An arginine projecting from a helix marked the centre of the binding site on the target, a DUF3077 domain-containing protein from Pseudomonas. The binder was an antibody Fv. All structures and effects described here were predicted, and none rests on a binding measurement.

Target sequence: MKQIVVPLSPAAMHRLDLDQCLPGDLEQCSLSAEHYQQLWDSGLIERLNRQLGCLIDEHEDASIQGAEALATAQALIEQTPLAPALKTSLLQLTTLARAKASGLFFYF

Starting Fv: VH: QVQLVQSGAEVKKPGASVKVSCKASGYTSEYAFMNWVRQAPRQGLEWMGMIAINNGNTRYAQKFKDRVTMTRDTSTSTVYMELSSLRSEDTAVYYCARSPGDNNPLSALDYWGQGTLVTVSS VL: DIVMTQTPLSLSVTPGQPASISCRSSESLQDPFGINFLYWYLHKPGQPPQLLIYLASKRASGVPDRFSGSGSGTDFTLKISRVEAEDVGVYYCMQDRNLRYTFGGGTKVEIK

Predicted complex (target, then binder):
Amino acid sequence: MKQIVVPLSPAAMHRLDLDQCLPGDLEQCSLSAEHYQQLWDSGLIERLNRQLGCLIDEHEDASIQGAEALATAQALIEQTPLAPALKTSLLQLTTLARAKASGLFFYF
Amino acid sequence: QVQLVQSGAEVKKPGASVKVSCKASGYTSEYAFMNWVRQAPRQGLEWMGMIAINNGNTRYAQKFKDRVTMTRDTSTSTVYMELSSLRSEDTAVYYCARSPGDNNPLSALDYWGQGTLVTVSS
Amino acid sequence: DIVMTQTPLSLSVTPGQPASISCRSSESLQDPFGINFLYWYLHKPGQPPQLLIYLASKRASGVPDRFSGSGSGTDFTLKISRVEAEDVGVYYCMQDRNLRYTFGGGTKVEIK
């Protein structure tokens, strides 16, 4: 299952790093096969990688952290043509990550 | 203004490891990638992999993934490439090269180190 | 991996004459925004490679205007309008479609 998650506290982020999450630690967006493919086909993942120095791919876990990086991620999501439901989910998740001083964690 | 300075030439025996360093000076974006590219005698350029400066995540070419390790030390602005289980065909000049981030995210391999000759011989 | 095929393998050019190098990729290098992630490098003896052209057609800083790049998708060309002695070396195309780089096999340019 492909998903993007936001740990909701510093403790949750630490537990995520240890693969020891508790109920309520994460807010997550599970991606249908169609939405997952659209992230790639739209060019969004590539732009995130190039502009933020990420290496989001299908083999390694990756994250976007930090206030400036998350603001850039939000702008890139806003600018990218995506299905409305997918875009809304990504923007809600990114807004939450910014509000919590957390990050977007990619499990592809 | 960006300069990439690599460690000096190495002579190794088959089966050993080599660790080459690349120190950046001048402007270096935290969103940049440092790449390693090699050229064996009479061969073309061959990309080995990259490391993301901001988080240390790596991406290796399939050919090298079981033998290469790239690391970085942000306090000294230095990246390292370690190649293990060396063979004679690993004799090459090894280059570090930058892919810039946020200021010029569409350019690639714009600054190169001077190269490090690694010779693997019995 | 995206395979990059360069032709010819070598060129011998009279000074002042044009040269043309072809590069073909096994997959399209164009992204959804219409950007072609194709780069040209010159590798002179005793020096590291030098970026000449980025995004298929844009000259890197300090590169003379006798160098020009063109093409899109899978077919790309580097042209030198008038070859000079300092242009001798091996030319490589490189793709960066997905932050996993591959180079063409190289084209050696010599003065005859």

Residues were numbered sequentially along each chain, not by an antibody scheme. At the start, target Arg50 formed a salt bridge with light Asp96 and lay among light Phe37, light Leu99 and heavy Pro105. Heavy CDR-H1 and CDR-H2 covered the adjoining stretch, target Leu52 to Leu55. Each candidate was compared with the parent sequence, the best design up to that point.

Changing heavy asparagine 54 to valine, in CDR-H2, gave a candidate that was superior by the score and became the parent sequence. The asparagine had hydrogen-bonded to the backbone of target Leu52, whereas valine only grazed Leu52 and Gly53. Light Asn98 gained a backbone hydrogen bond to target Glu46, but the local contacts did not explain the improvement.

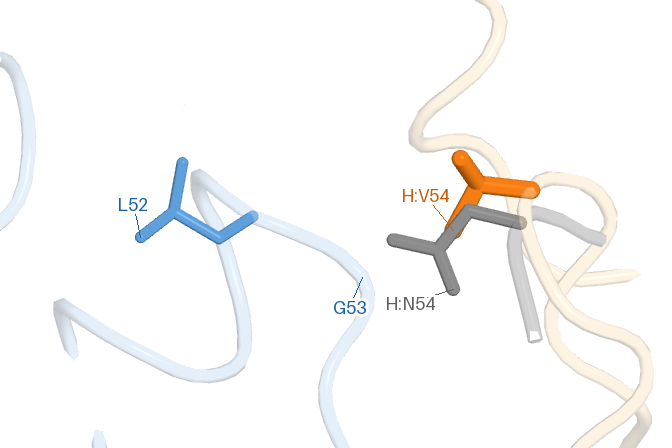
Heavy asparagine 54 (gray) to valine (orange), with target Leu52 and Gly53 (blue). Each close-up shows one of several predicted models, with close polar atoms joined by dashes; a bond that most other predictions lack is treated as absent in the text.

Light asparagine 98 to lysine, in CDR-L3, left the score about level and was not retained. The backbone hydrogen bond to target Glu46 disappeared, and lysine merely brushed Glu46 and Arg50, forming no salt bridge.

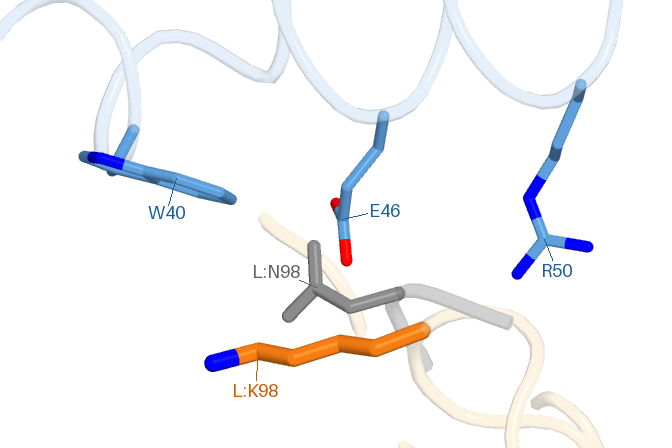
Light asparagine 98 to lysine, with target Trp40, Glu46 and Arg50.

The substitution of light phenylalanine 37 to glutamine, in CDR-L1, was inferior by the score. The ring had rested against target Arg50, which glutamine scarcely reached. Aromatic faces suit the flat, charged end of arginine, and that loss probably outweighed new contacts from heavy Ala52 and Asn55 to target Gly53.

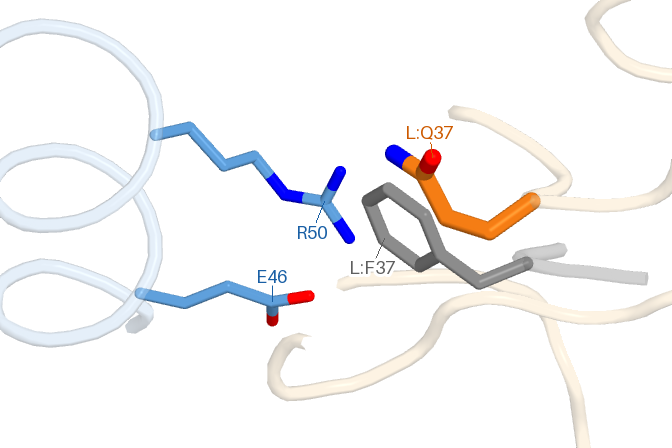
Light phenylalanine 37 to glutamine, beside target Glu46 and Arg50.

Heavy phenylalanine 33 to threonine, in CDR-H1, also scored as inferior. Phenylalanine had covered target Gly53 and Leu55, while threonine made only glancing contact with them. A short polar side chain seemed a poor match for this nonpolar patch.

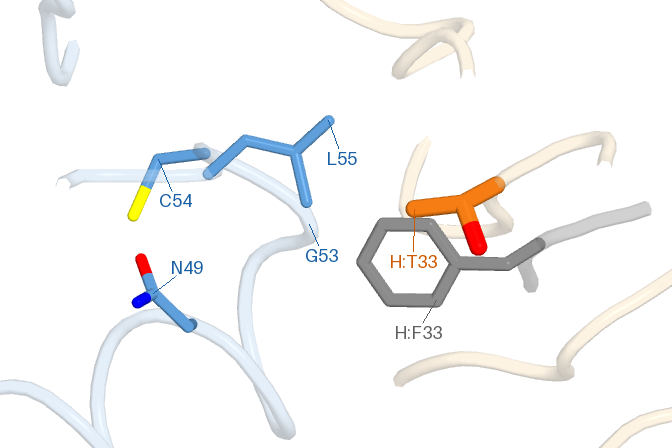
Heavy phenylalanine 33 to threonine, with target Asn49, Gly53, Cys54 and Leu55.

With light phenylalanine 33 changed to glutamate, in CDR-L1, the candidate was inferior to the parent sequence. Packing against target Arg47 gave way to a salt bridge with the same residue. The ion pair may not have repaid the cost of stripping water from the carboxylate.

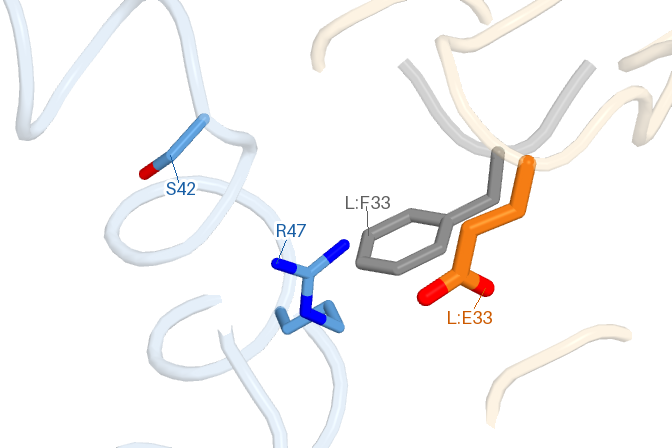
Light phenylalanine 33 to glutamate, near target Ser42 and Arg47.

Heavy asparagine 55 to leucine, in CDR-H2, was far inferior by the score. Leucine packed against target Gly53, which asparagine had only skimmed. Elsewhere, heavy Asn57 and light Arg97 gained hydrogen bonds and light Asn98 lost one. A nonpolar group may be unwelcome beside exposed target backbone, although the contacts did not account for so large a decline.

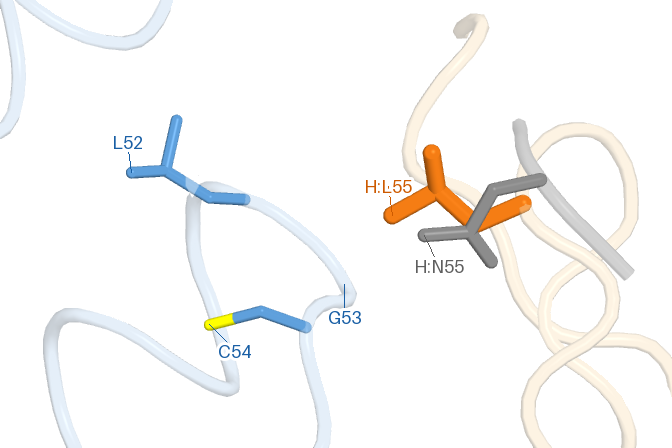
Heavy asparagine 55 to leucine, with target Leu52, Gly53 and Cys54.

Light asparagine 98 to glycine scored on a par with the parent sequence, which stayed in place. Glycine preserved the backbone hydrogen bond to target Glu46, suggesting that the asparagine side chain had added little.

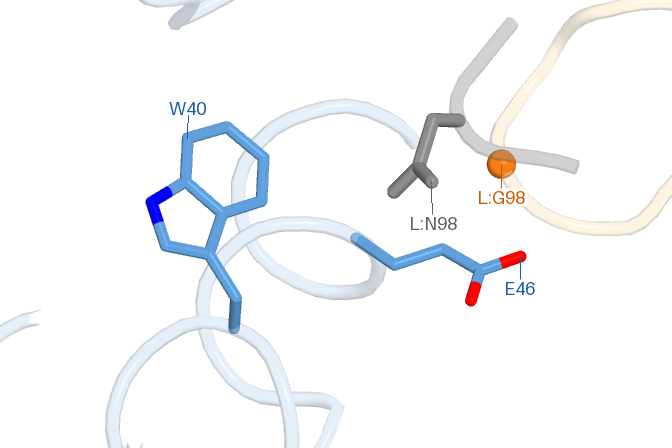
Light asparagine 98 to glycine, beside target Trp40 and Glu46.

Heavy asparagine 57 to lysine, in CDR-H2, proved superior by the score and joined heavy Val54 in the parent sequence. Asparagine had simply leaned on target Leu55. Lysine kept that contact, reached Glu60 and hydrogen-bonded to the backbones of Leu55 and Asp61. Its length and positive charge plausibly suited this acidic loop. Heavy Asn55 and light Arg97 also gained hydrogen bonds to target Cys54 and Arg50, respectively, while heavy Arg59 eased away from target Leu55 and light Asn98 lost its bond to target Glu46.

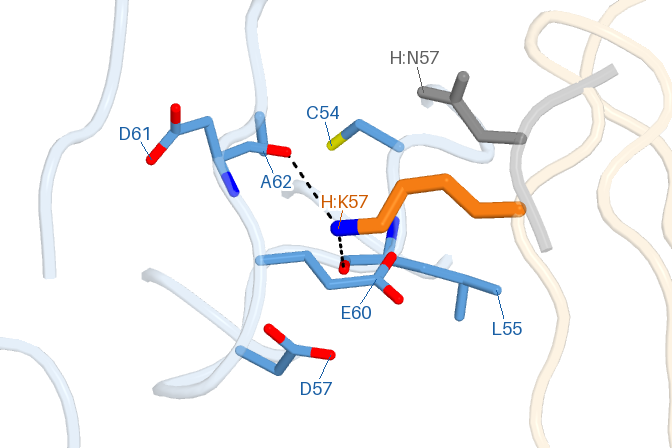
Heavy asparagine 57 to lysine, with target Leu55, Asp57, Glu60 and Asp61.

Changing heavy arginine 59 to threonine, in CDR-H2, produced an inferior score. Arginine had lightly touched target Asn49, Leu55, Ile56 and Asp57, and threonine retained only a faint contact with Leu55. Several weak contacts, or a positive charge near the acidic loop, may have mattered. Light Arg97 also lost its backbone hydrogen bond to target Arg50.

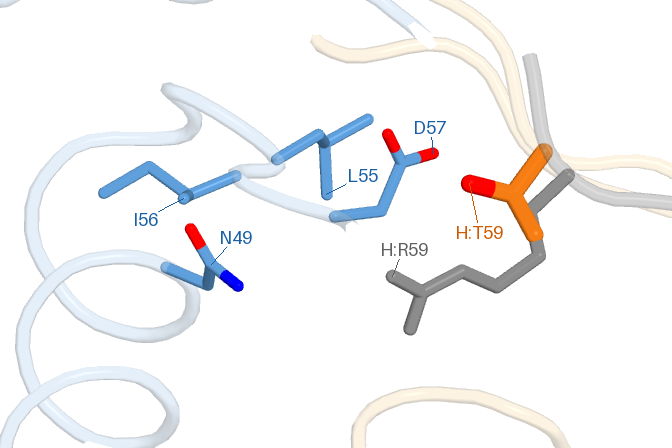
Heavy arginine 59 to threonine, with target Asn49, Leu55, Ile56 and Asp57.

The candidate carrying heavy tyrosine 31 to leucine, in CDR-H1, was inferior by the score. Tyrosine had lain against target Leu52, but leucine found no lasting contact, presumably for lack of reach. Heavy Val54 lost the packing it had by then made on target Gly53, and a new salt bridge from heavy Lys57 to target Asp57 did not compensate.

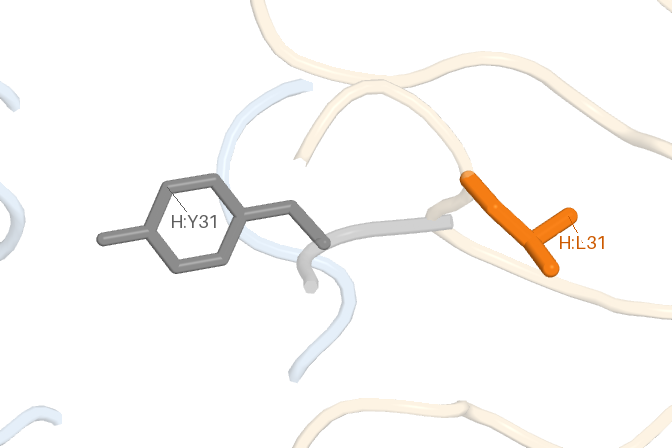
Heavy tyrosine 31 to leucine, with the old binder overlaid on the new pose and no target residue near enough to draw.

Light phenylalanine 33 to glutamine made little difference to the score and was not carried forward. The ring had contacted target Arg47 and Pro81; glutamine both packed against Arg47 and hydrogen-bonded to it. Set beside the glutamate result, this suggested that the position tolerated a neutral side chain lying along the arginine, aromatic or otherwise.

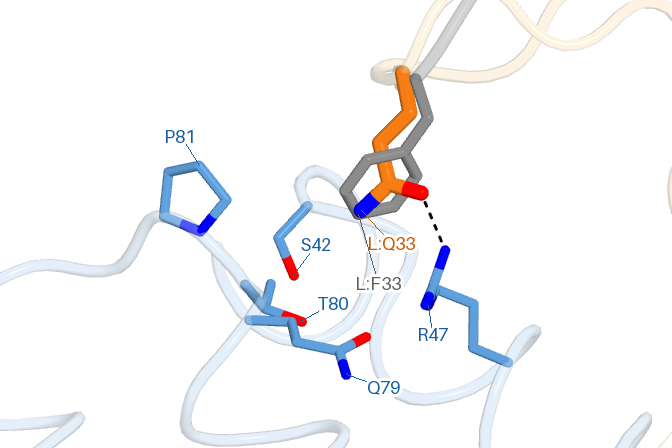
Light phenylalanine 33 to glutamine, with target Ser42, Arg47 and Gln79 to Pro81.

Heavy phenylalanine 33 to proline scored as inferior to the parent sequence. Proline stayed against target Gly53 but lost Leu55, and both heavy Val54 and light Pro32 gave up packing, although heavy Lys57 and Arg59 added contacts. As with threonine, the likely shortcoming was a side chain too small to span the patch.

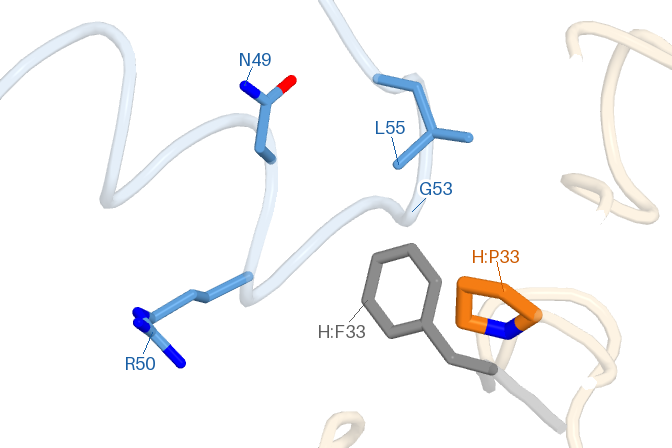
Heavy phenylalanine 33 to proline, with target Asn49, Arg50, Gly53 and Leu55.

For light arginine 97 to glutamate, in CDR-L3, the score was essentially unchanged, and the parent sequence was kept. Arginine's salt bridge to target Glu46 and backbone hydrogen bond to Arg50 both vanished, and glutamate made no stable contact. Either they had been dispensable, or new heavy-chain contacts with target Arg50 and Gly53 offset them.

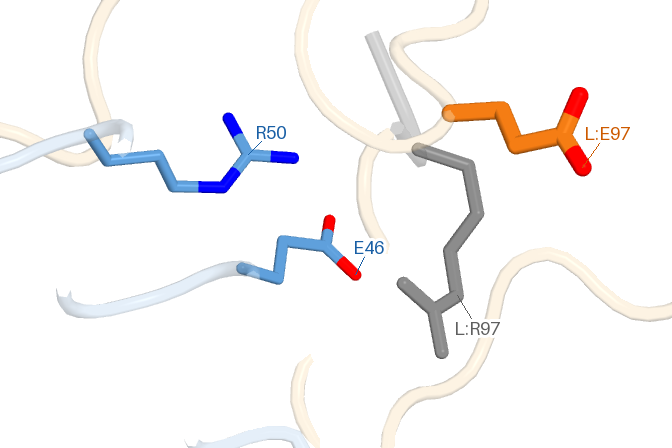
Light arginine 97 to glutamate, near target Glu46 and Arg50.

Light leucine 99 to phenylalanine, in CDR-L3, was inferior by the score. Leucine had fitted against target Asn49 and Arg50; the ring kept Arg50 but exchanged Asn49 for Leu55. Its bulk may have shifted the fit, since light Pro32 also lost its packing on target Gly43.

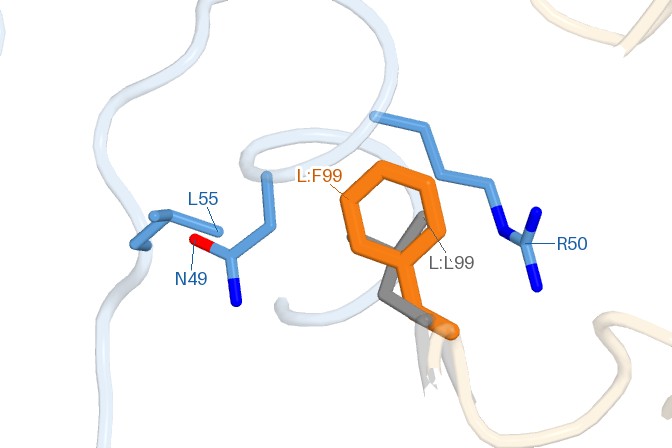
Light leucine 99 to phenylalanine, with target Asn49, Arg50 and Leu55.

Heavy aspartate 102 to glycine, in CDR-H3, combined with light asparagine 98 to glycine, was superior by the score, and both entered the parent sequence. Where the aspartate had lacked a consistent partner, heavy Gly102 formed a backbone-to-backbone hydrogen bond with target Gln51, perhaps through glycine's flexibility. Light Gly98 restored the backbone hydrogen bond to target Glu46, which asparagine by then only grazed. Heavy Ala52 settled on target Gly53, and heavy Asn55 moved its hydrogen bond there from Cys54. Light Arg97 lost its bond to target Arg50, and heavy Glu30 approached the like-charged target Glu68. The light substitution had been neutral in an earlier background and the heavy one was never tested alone, so neither could be credited separately.

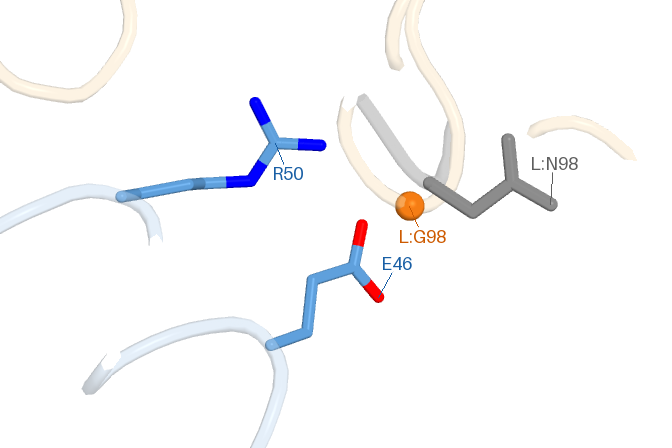
Light asparagine 98 to glycine, with target Glu46 and Arg50.

That candidate, bearing heavy Val54, Lys57 and Gly102 and light Gly98, was the best overall. It was far superior to the start by the score, and its interface was predicted with confidence.

Final Fv: VH: QVQLVQSGAEVKKPGASVKVSCKASGYTSEYAFMNWVRQAPRQGLEWMGMIAIVNGKTRYAQKFKDRVTMTRDTSTSTVYMELSSLRSEDTAVYYCARSPGGNNPLSALDYWGQGTLVTVSS VL: DIVMTQTPLSLSVTPGQPASISCRSSESLQDPFGINFLYWYLHKPGQPPQLLIYLASKRASGVPDRFSGSGSGTDFTLKISRVEAEDVGVYYCMQDRGLRYTFGGGTKVEIK

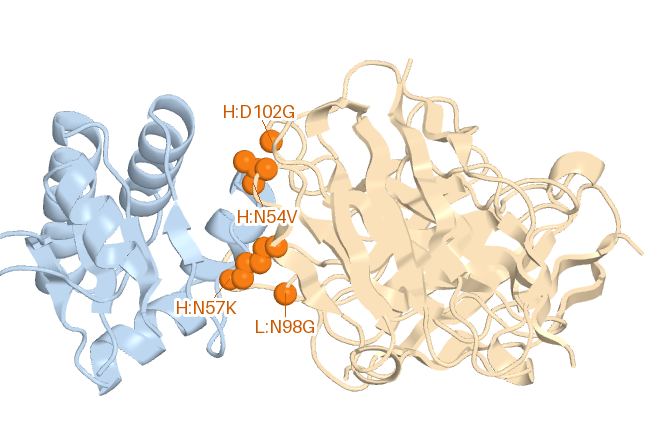
The final complex, with the target pale blue, the binder pale orange and side chains differing from the start as orange spheres.

In sum, the predictions favored enclosing target Arg50 with an aromatic ring at light 37 and leucine at light 99, alongside light Asp96 and heavy Pro105, which were never varied. Over target Leu52 to Leu55 they favored aromatic residues at heavy 31 and 33, valine at heavy 54 and polar asparagine at heavy 55. Long, positive side chains at heavy 57 and 59 suited the acidic loop, and glycines at heavy 102 and light 98, each making a backbone hydrogen bond, were favored as a pair. Light 97 tolerated charge reversal, and light 33 accepted glutamine. The changes to avoid for predicted binding were smaller residues at heavy 31, 33 or 59 or light 37, glutamate at light 33, a bulky ring at light 99 and, above all, leucine at heavy 55.